The target is a polymer-forming cytoskeletal protein from a Verrucomicrobiota bacterium. Its site is a set of β-strands and adjoining loops, where hydrophobic side chains lie among charged and polar ones.

Target sequence: MKSVAGAEADSANAEIPGSGSGTFSVWGDVRLTADAFLRARVQGNVQAAKKLVLAPSAEVSGRVQGGDVCVQGKIEGGLEATGQVWIQAGATLRKQCVAQALRIEPGSDFRGELRVGVVRA

The binder is a nanobody, which starts as: QVQLAESGGGLVQPGGSLRLSCSASGGFDDKYVVGWYRQAPGKQRELVASINLWVGDITNYADSVKGRFTISRDNVEKRVYLEMNNLKPEDTAVYYCNARDVLGDYWGQGTQVTVSS

Folding the sequences together gives this model.
Amino acid sequence: MKSVAGAEADSANAEIPGSGSGTFSVWGDVRLTADAFLRARVQGNVQAAKKLVLAPSAEVSGRVQGGDVCVQGKIEGGLEATGQVWIQAGATLRKQCVAQALRIEPGSDFRGELRVGVVRA
Amino acid sequence: QVQLAESGGGLVQPGGSLRLSCSASGGFDDKYVVGWYRQAPGKQRELVASINLWVGDITNYADSVKGRFTISRDNVEKRVYLEMNNLKPEDTAVYYCNARDVLGDYWGQGTQVTVSS
């Protein structure tokens, strides 16, 4: 059984902490296997295994799939969560949001289909 | 049904310090936003500081308290603290702990902070 040691790993970040002076960008899909605080712009899809917070500076052009997701940034391709979703003030979410439970704060900007309470893992 | 309890209020002189503490029945899990609000007589309740417990304990502060107040959490003791330094008479208020999750908002009963010579 072969280990992938030394292979080109997708080092997509569990947390991309940004330099504080600039935006970190990813071209491609991102897979997150731990609780993650995402601050990057992603031109692609994001798949998170655990809790995900999209920081105010985060932007995802594609689809976000996750467990429990707190959105403070922008998602253009829709969000499919197996658990809870909290869309906080300043967040932008397009296309759809699928969640077991959903809270949307005043000051968020949602446009698309909502499907709440129908998804189980 | 989260029940919150505040402690640490009291009377201090200007320039003094206090540390407020908030505990929740059963402890805070990792999907809350916890905040401290205050209300002075005749004024509306205002947010002082908040901490998002989801990932990274991200904090936010009202402009009037930045640099003087620090909100933090202690995972071992399951408490959220507000450290208040360089207190001023205008900080006099009842301070309330608030916790919010996807399902609801929860409030403590409040603790009085009085800053007076």
């Amino acid at each position: 059984m072969k280990s992938v040691a030394g292979a080109e790993a997708d080092s997509a970040n569990a947390e991309i902490p940004g330099s504080g002076s600039g935006t970190f960008s990813v071209w491609g899909d991102v897979r997150l296997t731990a609780d993650a605080f995402l601050r990057a712009r992603v031109q692609g899809n994001v798949q998170a295994a655990k809790k995900l917070v999209l920081a105010p500076s985060a932007e995802v052009s594609g689809r976000v799939q996750g467990g429990d997701v707190c959105v403070q940034g922008k998602i253009e391709g829709g969000l499919e969560a197996t658990g809870q979703v909290w869309i906080q003030a300043g967040a932008t979410l397009r296309k759809q949001c699928v969640a077991q439970a959903l809270r949307i704060e005043p000051g968020s900007d949602f446009r698309g289909e909502l499907r709440v309470g129908v998804v189980r893992a | 049904q989260v029940q919150l309890a505040e402690s640490g209020g009291g009377l201090v002189q200007p320039g003094g310090s206090l540390r407020l503490s908030c505990s929740a029945s059963g402890g805070f899990d990792d999907k809350y936003v916890v905040g401290w609000y205050r209300q002075a007589p005749g004024k509306q309740r205002e947010l002082v500081a908040s901490i998002n417990l989801w990932v990274g304990d991200i904090t936010n502060y009202a402009d009037s308290v930045k640099g003087r107040f620090t909100i933090s959490r202690d995972n071992v003791e399951k408490r959220v603290y507000l450290e208040m330094n360089n207190l001023k008479p205008e900080d006099t208020a009842v301070y309330y702990c608030n916790a919010r999750d996807v399902l609801g908002d929860y409030w403590g009963q409040g603790t009085q902070v009085t800053v007076s010579s």

Numbering runs sequentially along each chain, not by an antibody scheme. Structures and changes in binding alike are predicted by computer, not measured at the bench.

In the starting model, binder W54 in CDR2 lies against target V53, D68, V69, C70 and W86, with a backbone hydrogen bond to K51. Binder V33 also meets target W86, and binder V55 rests on target D35, A36, F37 and V53.

The first design is V102→I/G104→I, in CDR3. Binder V102 sits among target Q84, W86, A101, L102 and R103, while binder G104 grazes R103. The pair is strongly disfavored by the calculation, and no reliable pose emerges. Added bulk may be the trouble, but neither replacement is isolated.

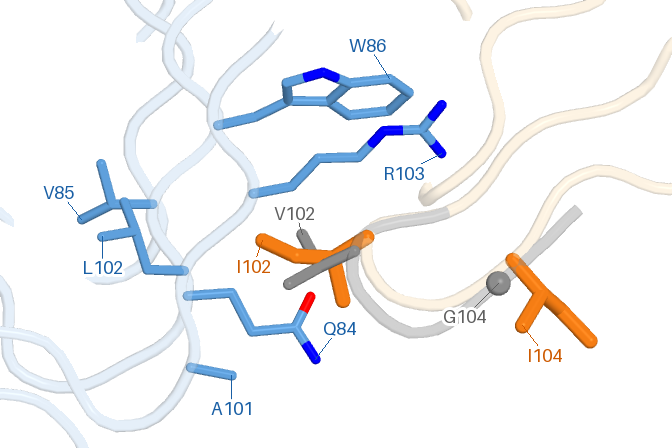
V102→I/G104→I, with old side chains in gray, new ones in orange, and target residues including Q84, W86 and R103 in blue. The close-ups each come from a single predicted structure, whose polar contacts are dashed; a bond that most other predictions lack is treated as absent in the text.

R100→K changes a CDR3 arginine that lies on target W86, forms a salt bridge with target E105 and sits near the like charge of target R103. By the score, it is level with the start, which is retained. Lysine contacts W86 and R103 without the salt bridge, suggesting that this bridge is dispensable.

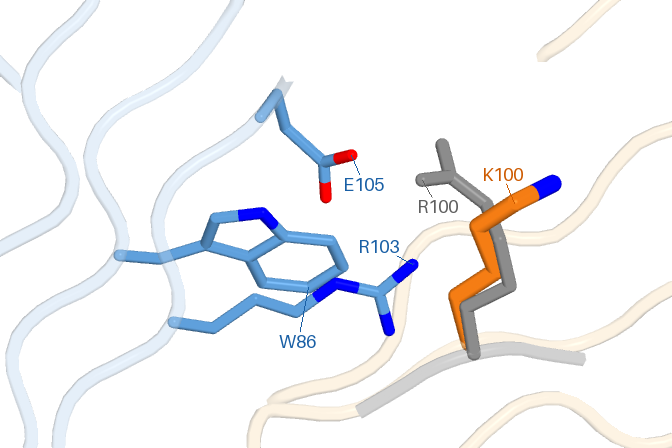
R100→K beside target W86, R103 and E105.

N52→M replaces a CDR2 asparagine that only brushes target Q72 and Q88. This design is far inferior to the start by the score. The binder cannot be placed with confidence, so there are no contacts to explain why.

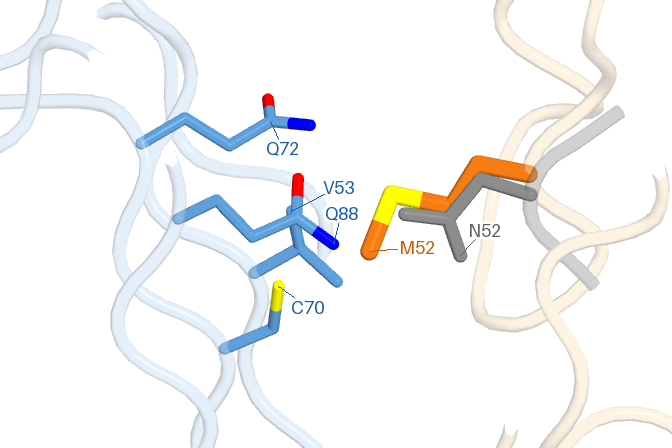
N52→M with target V53, C70, Q72 and Q88.

V102→R alters the binder valine nestled between target W86, A101, L102 and R103. The calculation strongly disfavors it and yields no dependable pose. A long cation probably fits poorly in a largely nonpolar spot beside a target arginine.

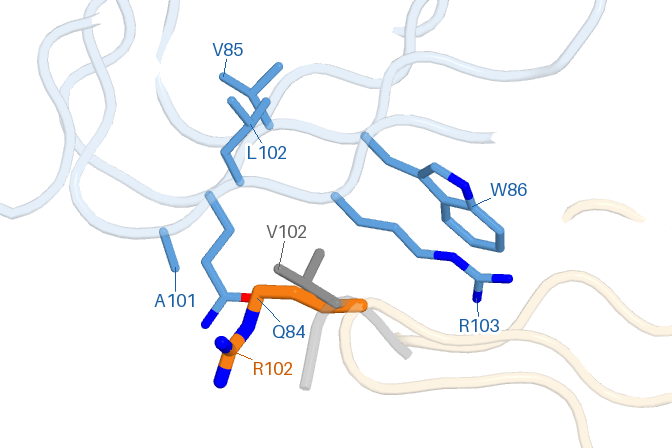
V102→R among target Q84, W86, A101, L102 and R103.

L103→F replaces a CDR3 leucine with no lasting target contact. It is favored over the start by the calculation and is carried forward as the best design so far. The phenylalanine reaches target A101, so its broad ring plausibly covers surface that leucine misses.

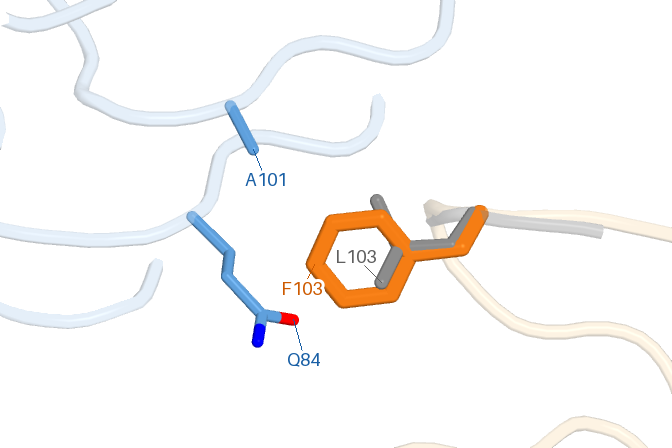
L103→F near target Q84 and A101.

D105→E lengthens the CDR3 aspartate that forms a salt bridge with target R103. By the score, it is inferior to the best design so far. Glutamate keeps the charge but hardly reaches the arginine, suggesting that the extra methylene misplaces the carboxylate.

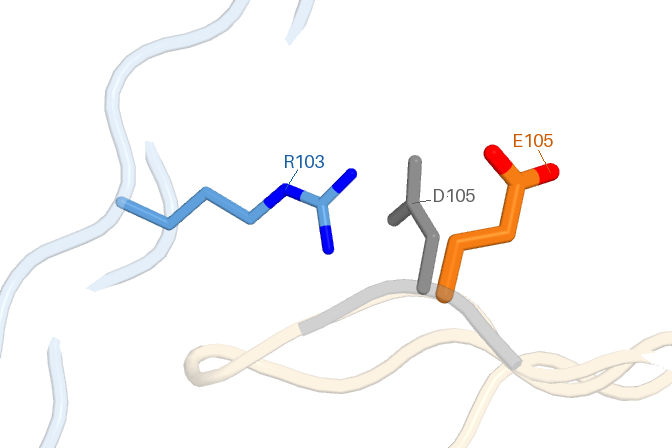
Binder D105→E beside target R103.

R100→H/D101→L changes both the binder arginine against target W86 and E105 and its neighbor, which has a backbone hydrogen bond to target R103. The design is heavily disfavored by the calculation. No credible pose results, and the loss of either charged side chain could be responsible.

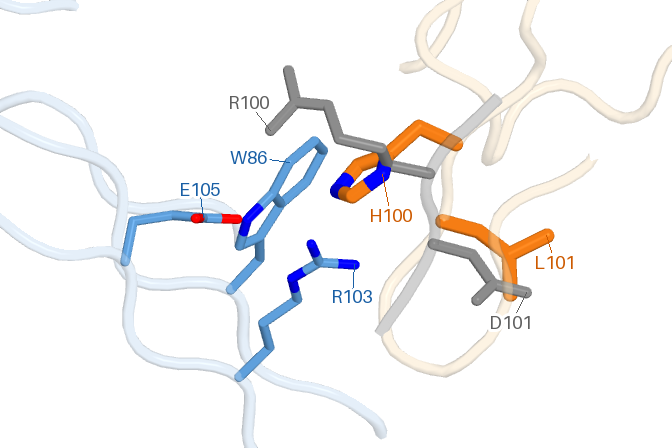
R100→H/D101→L with target W86, R103 and E105.

K31→S/G104→Q spans CDR1 and CDR3. Binder K31 forms a salt bridge with target D68 and lies against Q84, while binder G104 now has a backbone hydrogen bond to target R103. The result is far inferior by the score. Serine merely skims target K51, and glutamine target R103. Elsewhere, binder D30 and W54 lose their bonds to target K51, and binder V102 slips off R103. The whole interface seems to loosen, though either replacement could be the cause.

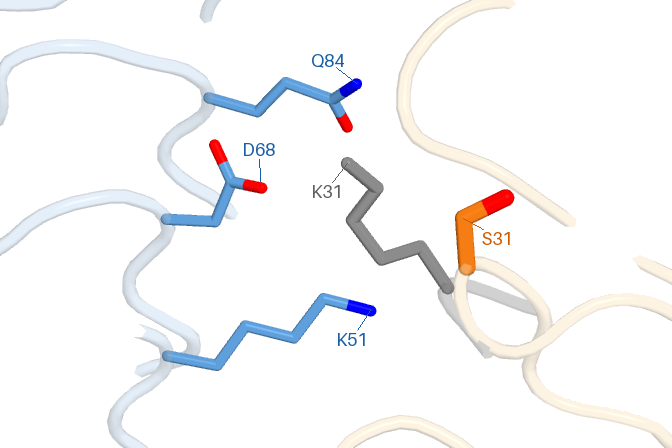
K31→S with target K51, D68 and Q84.

D105→N neutralizes the binder aspartate paired with target R103. The calculation disfavors this design. A hydrogen bond to R103 takes the place of the salt bridge. Taken with the glutamate result, this suggests that both charge and length matter here.

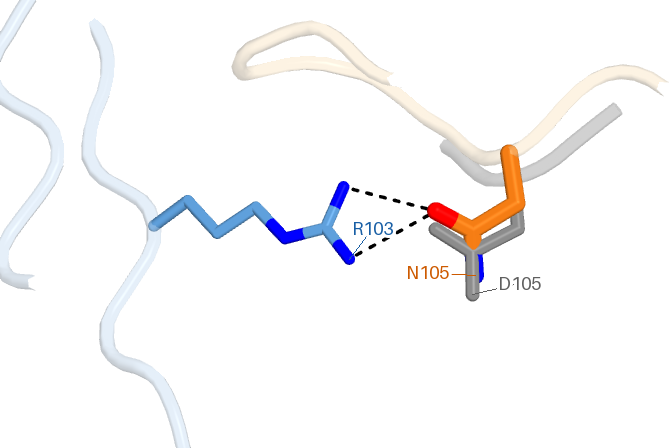
D105→N beside target R103.

R100→D reverses the binder's charge next to target W86, R103 and E105. It is strongly disfavored by the calculation, with no trustworthy pose. Although aspartate might attract target R103, it is probably too short to cover W86 as arginine and lysine do, and it may repel target E105.

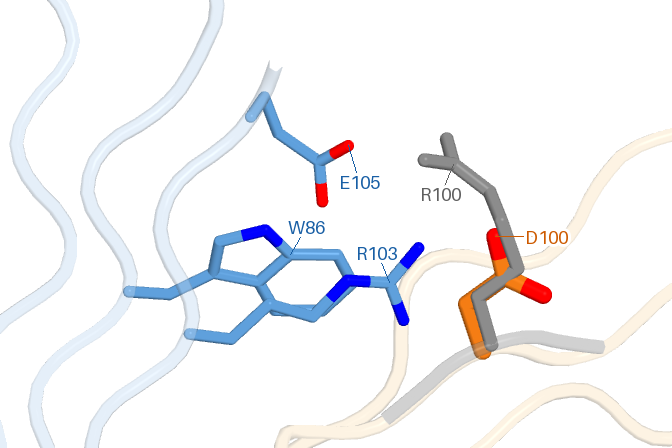
R100→D near target W86, R103 and E105.

R100→H/F103→R replaces the binder arginine on target W86 and the binder ring on target A101. By the score, this design falls far below the best design so far, and its placement is uncertain. Both designs containing H100 fare badly, which casts suspicion on the shorter, mostly neutral histidine, but each carries a second replacement.

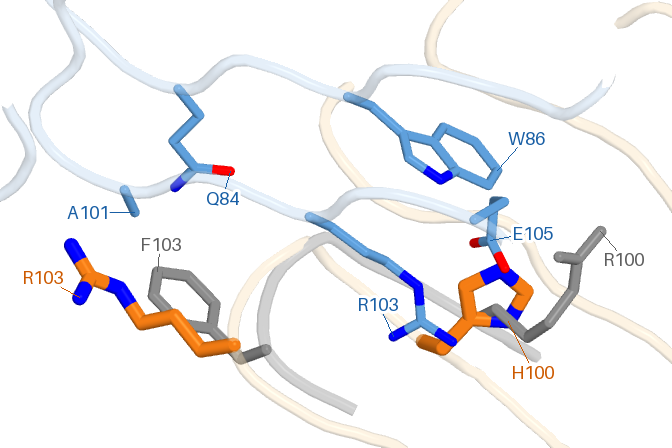
R100→H/F103→R with target Q84, W86, A101, R103 and E105.

F103→I/G104→R changes the binder ring against target A101 and the glycine hydrogen-bonded to target R103. The pair is inferior by the score. Isoleucine finds no stable contact, and the new arginine only grazes target R103. Binder I58 gains target V53, while binder K31 leaves target Q84. Losing the ring contact, the backbone bond or both could account for the decline.

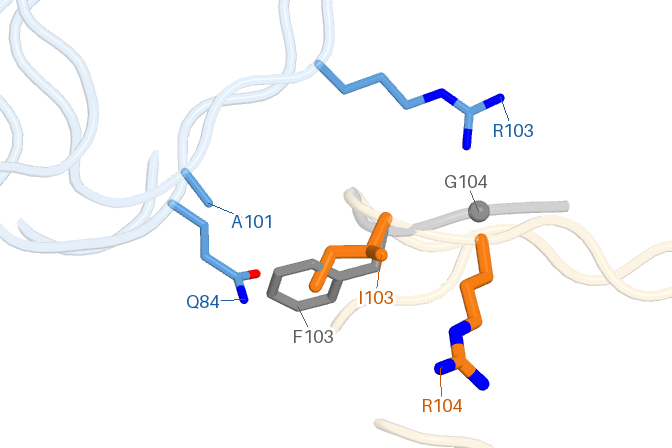
F103→I/G104→R near target Q84, A101 and R103.

D30→L removes the CDR1 carboxylate that pairs with target K51. The replacement is disfavored by the calculation. Leucine has a backbone hydrogen bond to K51, binder K31 settles against that same lysine, and binder F103 reaches target Q84. These gains apparently do not repay the lost salt bridge.

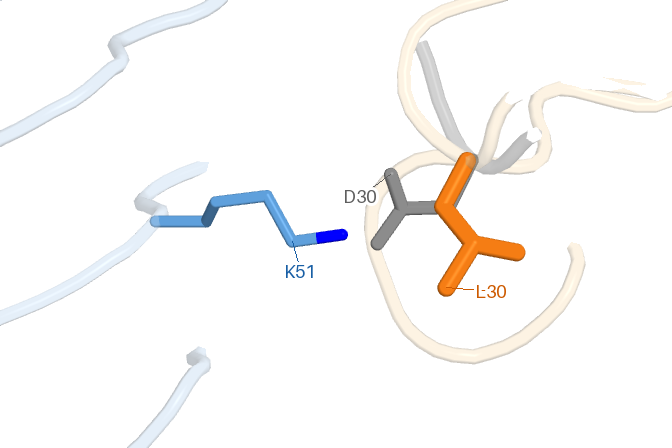
D30→L beside target K51.

N52→M/D101→N spans CDR2 and CDR3. Binder N52 lightly touches target C70, Q72 and Q88, and binder D101 has its backbone bond to target R103. This design is superior by the score and becomes the best design so far, with both replacements joining F103. Methionine lies against target V53 and C70, and asparagine keeps the backbone bond. Binder F103 gains target Q84, while binder I58 leaves target F37. Methionine plausibly extends the hydrophobic contact beside binder W54, yet alone on the starting design it is strongly disfavored. Its effect therefore seems to depend on binder N101, F103 or both.

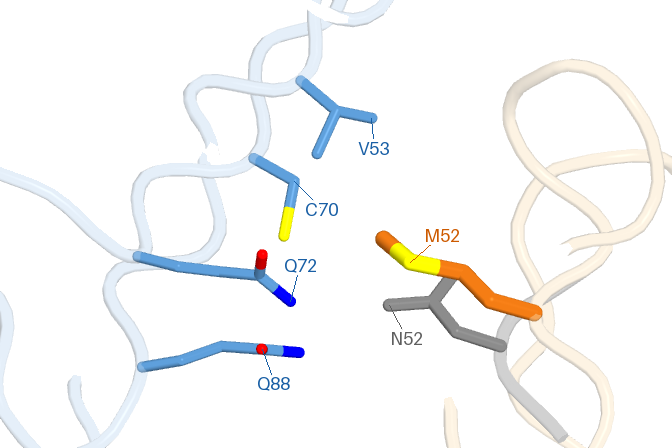
N52→M among target V53, C70, Q72 and Q88.

F103→G strips away the binder ring that now rests on target Q84 and A101. The calculation disfavors it against the best design so far. Glycine makes no persistent contact, although binder D30 gains a backbone hydrogen bond to target K51. This supports a contribution from the ring itself, and added loop flexibility may also hurt.

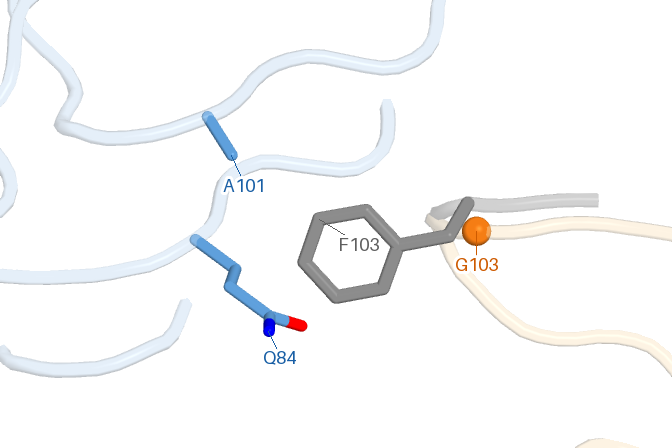
F103→G near target Q84 and A101.

N101→Y puts an aromatic side chain on a binder residue whose contact is a backbone hydrogen bond to target R103. The design is far inferior by the score, and no convincing pose is found. Tyrosine may crowd the loop or alter its shape, which would also fit the earlier design with leucine here.

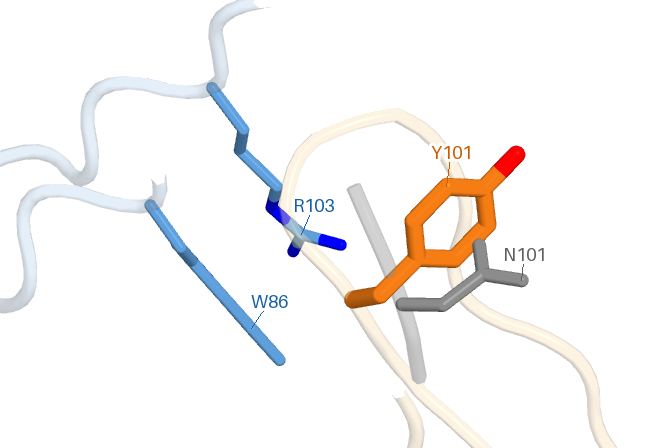
N101→Y laid onto the earlier design's pose, with target W86 and R103.

The best design overall is N52→M/D101→N/L103→F. It is far superior to the start by the score, and its interface is predicted with moderate confidence.

Final sequence: QVQLAESGGGLVQPGGSLRLSCSASGGFDDKYVVGWYRQAPGKQRELVASIMLWVGDITNYADSVKGRFTISRDNVEKRVYLEMNNLKPEDTAVYYCNARNVFGDYWGQGTQVTVSS

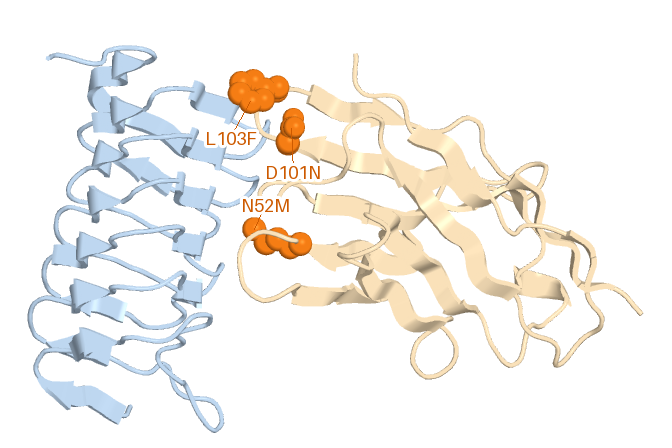
The whole final complex, with the target in pale blue, the binder in pale orange and side chains that differ from the start as orange spheres.

The predictions favor a binder that covers target V53, C70, W86 and A101 with hydrophobic side chains. Binder W54, V33 and V55 supply much of the modelled packing, though none is varied. Binder position 102 suits a compact valine, and 103 an aromatic ring. Methionine at 52 is favored only in the company of N101 and F103. Binder position 100 suits a long, positive side chain over target W86, with arginine and lysine about equal.

Around this center, the predictions favor salt bridges from binder D30 to target K51, binder K31 to target D68, and binder D105 to target R103. That arginine also has backbone hydrogen bonds with binder 101 and 104, where a small polar residue and glycine, respectively, fare best.

On the binder, the calculation argues against removing the charge at 30 or 105, lengthening 105, or placing aspartate at 100, tyrosine at 101, arginine at 102 or glycine at 103. Serine at 31, histidine at 100 and larger residues at 104 also look unfavorable, though they appear only in paired replacements.